# Shaping an antibody Fv against an AlpA family regulator

The starting design is an antibody Fv modelled against an AlpA family transcriptional regulator from Burkholderiales, possibly just one domain of it. Every structure and binding verdict here comes from computation rather than experiment.

Target: MATHTDTAARVDTAGIAAMLGCTRAHVTDRLTKRPDFPKPFINVSQKMRYWRLGDVQAFLQGKRGTR

Starting design: VH: QVQLVQSGAEVKKPGSSVKVSCKASGGTLSSPGLSWVRQAPGQGLEWMGWILIIVDKTNYAQKFQGRVIITADESSNTAYMELNSLKSEDTAVYYCAKIILVFDSSSPYISIHVSGIWGQGTMVTVSS VL: DIVLTQTPLSLPVSLGDQASISCRSSQSVVNSNGNNYLHWYLQKPGQSPKLLIYKASNRFSGVPDRFSGSGSGTDFTLKISRVEAEDLGVYFCSQTYQFPLYTFGAGTKLELK

Folding the sequences together gives this model.
Amino acid sequence: MATHTDTAARVDTAGIAAMLGCTRAHVTDRLTKRPDFPKPFINVSQKMRYWRLGDVQAFLQGKRGTR
Amino acid sequence: QVQLVQSGAEVKKPGSSVKVSCKASGGTLSSPGLSWVRQAPGQGLEWMGWILIIVDKTNYAQKFQGRVIITADESSNTAYMELNSLKSEDTAVYYCAKIILVFDSSSPYISIHVSGIWGQGTMVTVSS
Amino acid sequence: DIVLTQTPLSLPVSLGDQASISCRSSQSVVNSNGNNYLHWYLQKPGQSPKLLIYKASNRFSGVPDRFSGSGSGTDFTLKISRVEAEDLGVYFCSQTYQFPLYTFGAGTKLELK
């Protein structure tokens, strides 16, 4: 159950691929496998995985936080 | 502050290859990668390609497709540009530039693919 | 490909002058949200290029406020309110709208009369 408060500020693997300019496969096979990549806040299945948009943005800009 | 230091000048014969390195300090190249841009003497800037180091994906300008190879070693925080089958018109200063991603609140993605953080340049002279 | 045409190619000035450099894009570089994917760089003599303005009007960190960018879509302007000696060099516009293909204008040389 994705909450209605998170819909506008979340991103899936397709969205991350668009943000970075790469394929969805690059995201699923490489990016999300990095130990320093943010954890999804919704992780029901491979089809239902979402990250907070701000966490992904900060990570891609080199702001490697711990949350 | 991120700094980019490139390898030294090279003199090459036509038909040979050159490999220029670009090492970062004060920050990671994998946020998310870098571009290579060249400038022939007295000429403007010409984009050659980029690498998204964070996912090991490259894109090359059509003019250089098949002749240029852009690679990186994340563990040494160093990127490389190799240009093969050199011709006299390849005489230029070669720059690496760190990619900066800028995001807008209304759009999920915006990319700036040439940045204000550039290496010092590497002169490559191709002459017989 | 998107072609960027800069005018003038050479701009002689005296120190203290206002300077204005134009960049015209062969097709629009603004997206549906109003973001202009047009950036400005300065290359001082003997140096590598440095980013001045991104997204048409945003000054990069450390850039003096005498630099300003304006325009949208196809027509863009870089202005320097009072030219200083350190501002001399070649100014390039660049677009990143046509991802993954990026292009540069031919440059405008700002030089003393």

Antibody residues carry H: or L: for the heavy or light chain and are numbered sequentially along each chain. Target residues have no prefix.

The heavy chain makes most of the contacts. In CDR-H2, H:L52, H:I54 and H:V55 cover a patch around L20, L31 and F59. In CDR-H3, H:L101 and H:F103 lie against L60 and Q61, while CDR-H1 reaches R64. Each candidate is built on the best design so far, called the template, and compared with it.

## 1. H:S111→A and L:Y102→E

This pair makes binding more likely, by the model. The CDR-H3 serine only grazes M19, whereas alanine settles against it, plausibly because a methyl group suits methionine better than a hydroxyl does. H:H113 also gains contact with L20. Position L:102 has no lasting target contact either way, so its share is unknown. Both substitutions enter the template.

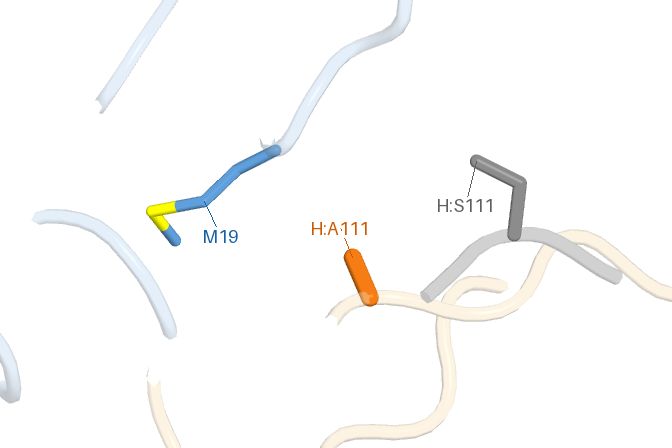
H:S111→A beside M19, with the old binder laid onto the new pose, the old side chain gray, the new one orange and target residues blue. Here and below, any dashes link polar atoms that lie close in one sampled model; some don't hold up in repeat predictions, and the text doesn't count them.

## 2. H:L101→G and H:Y109→G

Predicted binding is much weaker with these CDR-H3 glycines. H:L101 loses its contact with L60 and its backbone hydrogen bond to Q61, while H:Y109 gives up its hold on L53 and the R10 backbone. Glycine probably leaves gaps and loosens the loop. The template stays.

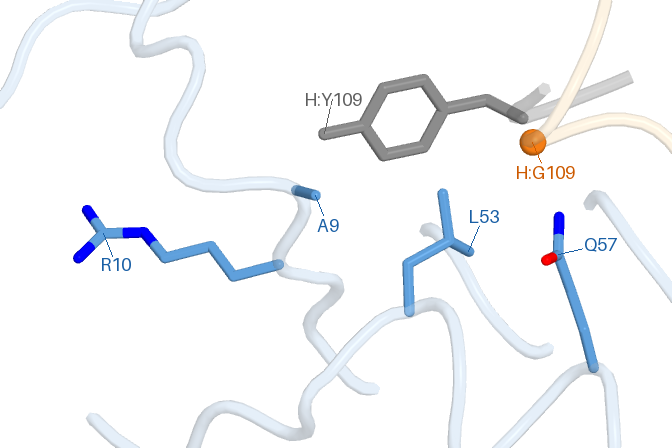
H:Y109→G near A9, R10, L53 and Q57.

## 3. H:L101→K and L:F99→L

The model rates this candidate less likely to bind. Lysine keeps the L60 and Q61 contacts and reaches L20, but brings a charge to a greasy surface. CDR-H1 lets go of R64 and Q61, and L:99 in CDR-L3 loses its faint touch on L20. Neither substitution is kept.

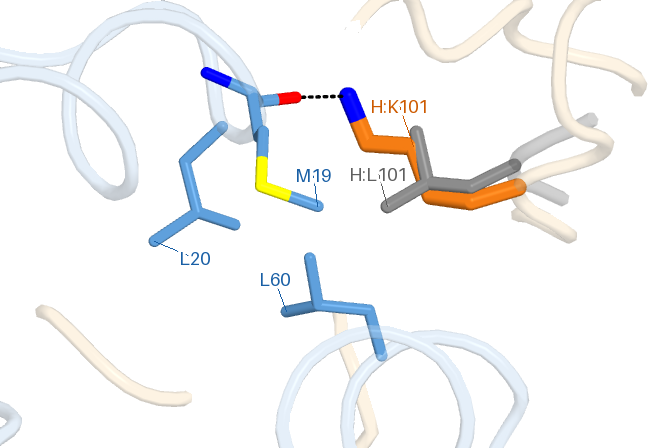
H:L101→K with M19, L20 and L60.

## 4. H:I54→V and H:V102→I

Here predicted binding strengthens. Valine meets the same L20, L31, R34 and F59 as isoleucine, while the new H:I102 just brushes Q61. Elsewhere, H:Y109 picks up V11. These small differences do not clearly explain the gain, but both substitutions carry forward.

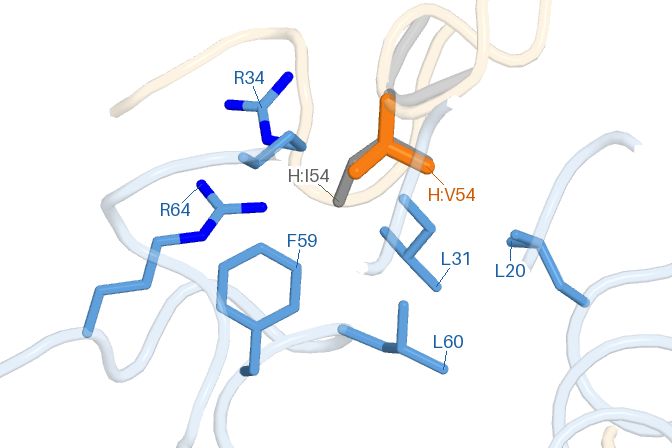
H:I54→V among L20, L31, R34, F59, L60 and R64.

## 5. H:I99→G, H:I100→P and H:H113→F

Together, these CDR-H3 changes make the Fv more likely to bind, by the model. Phenylalanine gives up histidine's hydrogen bond to the L20 backbone but offers that leucine a fully nonpolar ring. Positions H:99 and H:100 stay off the target and may act through loop shape.

Nearby, H:T28 gains G62 and H:L52 gains C22, while H:V54 leaves L20 and R34. No single substitution can take the credit, and all three join the template.

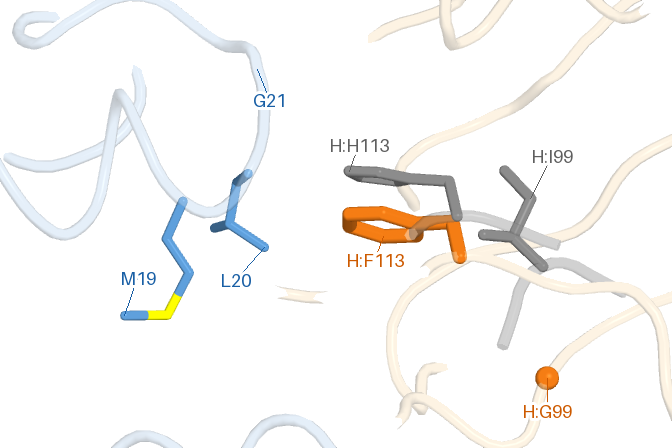
H:H113→F and H:I99→G, shown with M19, L20 and G21.

## 6. H:S30→Y, H:P108→T and H:Y109→D

This combination weakens predicted binding. Tyrosine at H:30 trades hydrogen bonds to R64 for contacts with F59 and G62. In CDR-H3, threonine and aspartate only skim the surface near M19, abandoning R10, L53 and Q57. The loop seems to lose an anchor, and the template is unchanged.

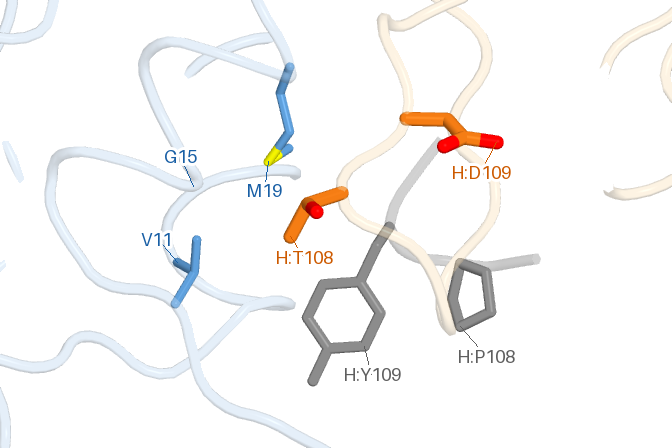
H:Y109→D and H:P108→T near V11, G15 and M19, with the old binder laid onto the new pose.

## 7. H:S30→Y, H:V54→M and H:P108→I

Binding becomes far less likely, by the model. Tyrosine finds D36 and F59, and methionine extends to L60. However, the H:30 bonds to R64 vanish, H:D56 releases R30, and isoleucine at H:108 holds none of proline's contacts. The bulkier side chains may disturb the fit, and all are dropped.

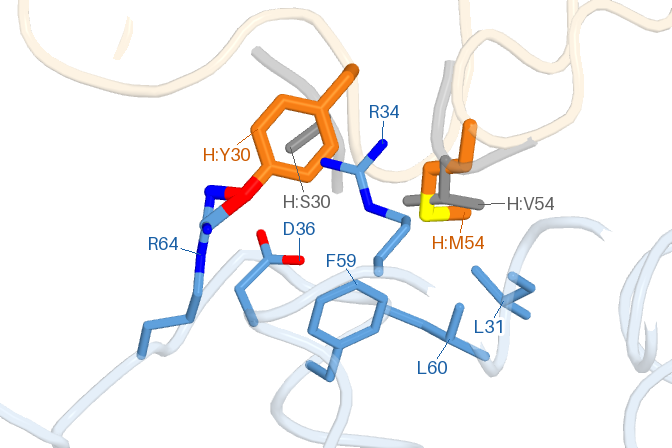
H:V54→M and H:S30→Y with L31, R34, D36, F59, L60 and R64.

## 8. H:P32→Q and H:L101→I

Predicted binding falls sharply. Isoleucine preserves leucine's contacts, and glutamine adds a hydrogen bond to the Q61 backbone. Yet H:T28 loses G62 and H:S30 loses R64, perhaps because proline was holding CDR-H1 in shape. The template stands.

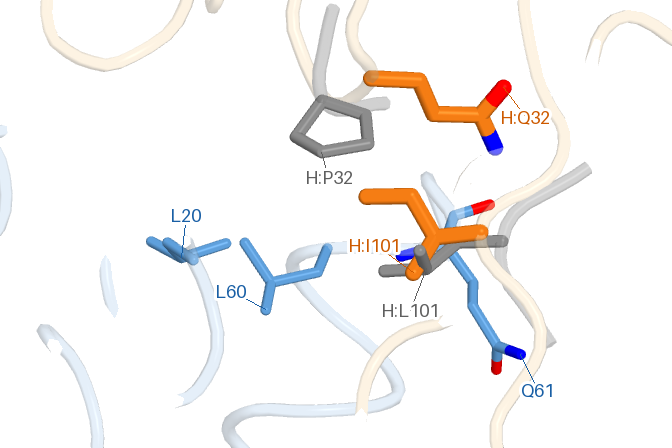
H:L101→I and H:P32→Q beside L20, L60 and Q61.

## 9. H:L52→N and H:Y109→K

The modelled binding is much weaker for this pair. Polar asparagine hardly reaches L20 and loses C22. Lysine still meets L53 and hydrogen-bonds to the T7 and R10 backbones, but lacks the ring's snug contact with R10 and V11. Lost nonpolar contact is a plausible cause, and both are discarded.

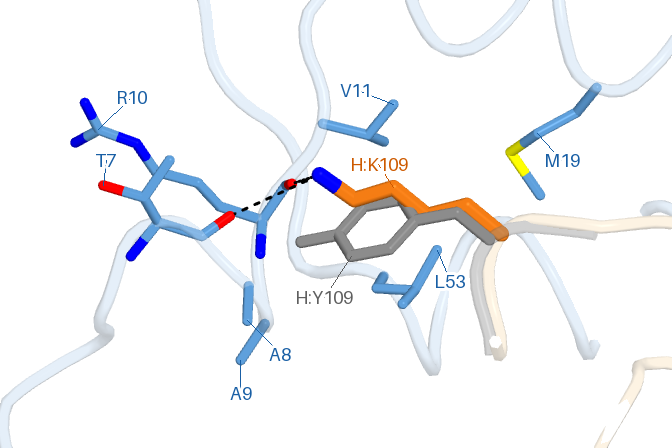
H:Y109→K with T7, A8, A9, R10, V11, M19 and L53.

## 10. H:T28→F and H:L101→F

With two new rings, the Fv is less likely to bind, by the model. H:F28 loses threonine's contact with G62. H:F101 adds L20 to its partners, but the backbone bonds from H:S30 to R64 and H:D56 to R30 disappear. Extra bulk may nudge neighbouring loops away, and the template remains.

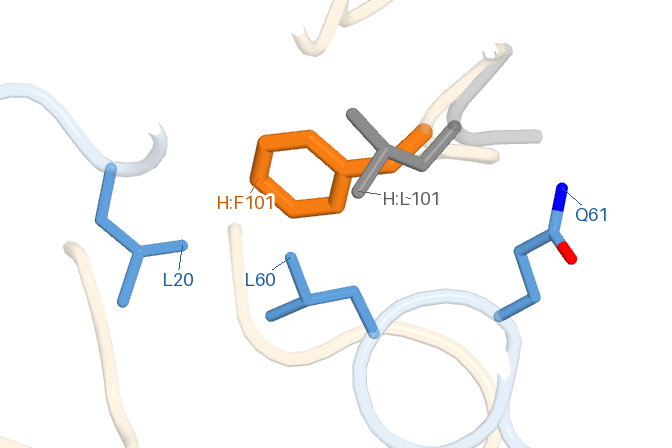
H:L101→F against L20, L60 and Q61.

## 11. H:I53→V, H:F103→L and H:P108→D

The prediction turns to far weaker binding. Leucine retains M19 but loses the ring's reach to Q57 and Q61, and aspartate leaves L53 and Q57. Position H:53 only grazes R34 either way. The whole pose shifts, suggesting that CDR-H3 helps set the Fv's orientation. Nothing carries forward.

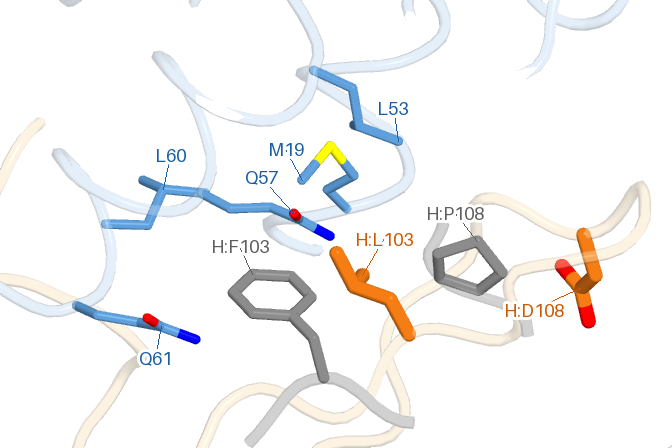
H:F103→L and H:P108→D with M19, L53, Q57, L60 and Q61.

## 12. H:V54→I, H:Y109→G and L:F60→Y

The model finds this candidate much less likely to bind. Restoring isoleucine regains R34, and L:60 in CDR-L2 remains off the target. Glycine forfeits R10, V11 and L53, and H:S30 detaches from R64. The missing tyrosine is the leading suspect, as it was also absent in candidate 2. The template holds.

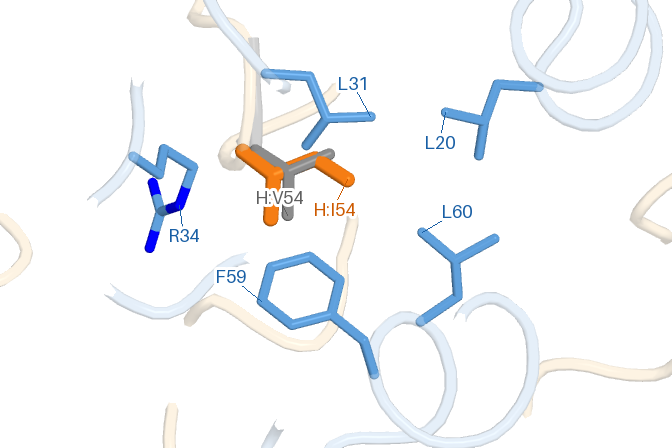
H:V54→I among L20, L31, R34, F59 and L60.

## 13. H:T28→S, H:V55→L and H:L101→H

Predicted binding drops steeply, and the model cannot place the Fv reliably. In the template these positions touch G62, the H26/R30/L31 patch and L60/Q61, respectively, so all three heavy-chain loops are altered at once. The cause cannot be singled out, and the candidate is set aside.

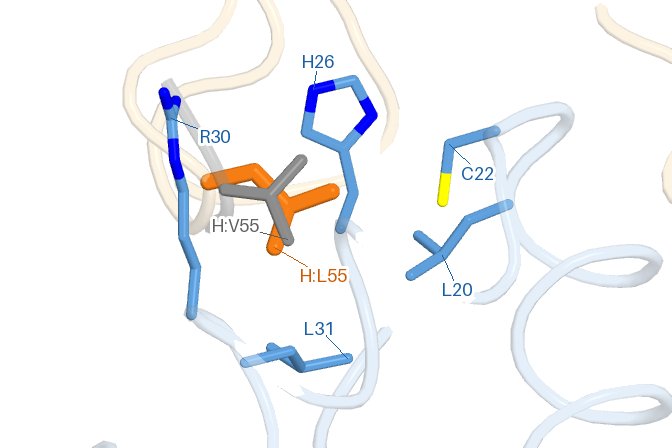
H:V55→L with L20, C22, H26, R30 and L31.

## 14. H:L101→P and H:P108→N

This Fv is far less likely to bind, by the model. Proline at H:101 keeps L60 and Q61, but asparagine at H:108 loses L53 and Q57, and neighbouring H:Y109 no longer rests against R10. Relocating a rigid proline may reshape CDR-H3. The template is retained.

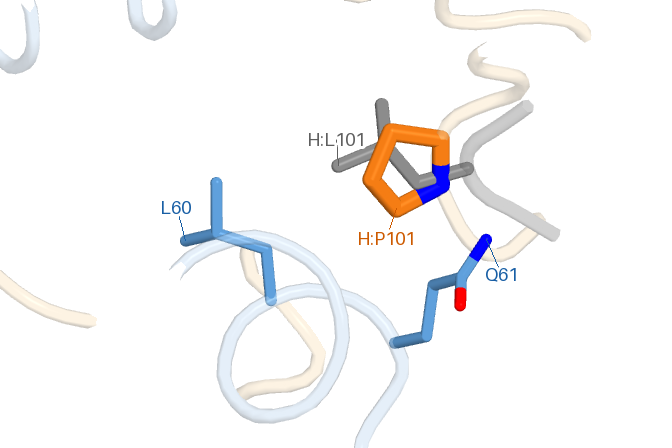
H:L101→P beside L60 and Q61.

## 15. H:L52→D and H:F103→L

Much weaker binding is predicted, with no trustworthy pose. Aspartate puts a charge where leucine covered L20 and C22, and H:103 loses the ring that spanned M19, Q57 and Q61. Either could be costly, and neither is adopted.

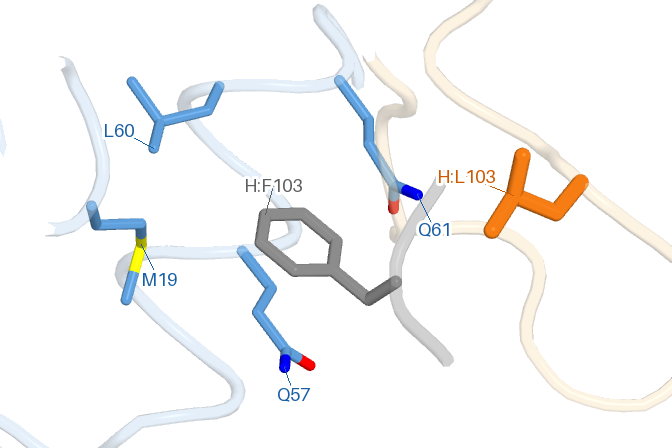
H:F103→L near M19, Q57, L60 and Q61, with the variant laid onto the earlier design's pose.

## 16. H:I53→E and H:F103→T

By the model, binding is far less likely, and the placement is uncertain. Glutamate might in principle pair with R34, but no dependable structure supports that. Threonine is probably too small to cover what phenylalanine did. The template stays.

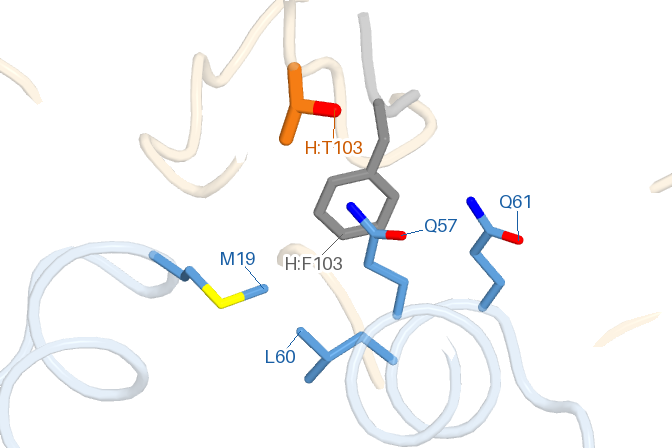
H:F103→T with M19, Q57, L60 and Q61.

## What this target wants

Candidate 5 is the best design overall, with a confidently modelled interface and much stronger predicted binding than the start. It carries H:I54→V, H:I99→G, H:I100→P, H:V102→I, H:S111→A, H:H113→F and L:Y102→E.

Final design: VH: QVQLVQSGAEVKKPGSSVKVSCKASGGTLSSPGLSWVRQAPGQGLEWMGWILIVVDKTNYAQKFQGRVIITADESSNTAYMELNSLKSEDTAVYYCAKGPLIFDSSSPYIAIFVSGIWGQGTMVTVSS VL: DIVLTQTPLSLPVSLGDQASISCRSSQSVVNSNGNNYLHWYLQKPGQSPKLLIYKASNRFSGVPDRFSGSGSGTDFTLKISRVEAEDLGVYFCSQTYQFPLETFGAGTKLELK

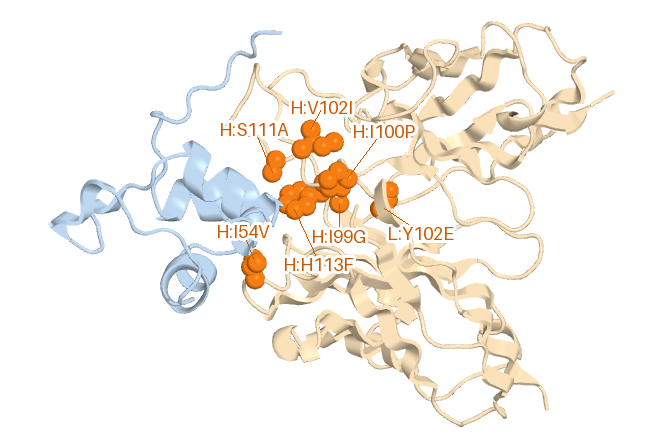
The whole final complex, with the target pale blue, the binder pale orange and side chains that differ from the start as orange spheres.

Substitutions always came in groups, so preferences at individual positions are inferences. The predictions favor a nonpolar centre: H:A111 on M19, H:F113 and H:L52 on L20, compact valines at H:54 and H:55 around L31, and H:L101 on L60. They also favor broad rings in CDR-H3, with H:F103 across M19, Q57 and Q61, and H:Y109 against R10, V11 and L53, next to a rigid H:P108.

Around that centre, the preferred design holds the target's arginines with polar contacts. Small H:S30 bonds to R64, the H:V55 and H:D56 backbones bond to R30, and framework H:E74 forms a salt bridge with R34.

The predictions argue against polar or charged replacements for H:L52, smaller side chains at H:103 or H:109, and bulkier residues in CDR-H1. Every candidate that replaces H:L101 or H:P108 also fares worse, even when it gains contacts elsewhere. Above all, the model favors additions that leave the existing anchors in place.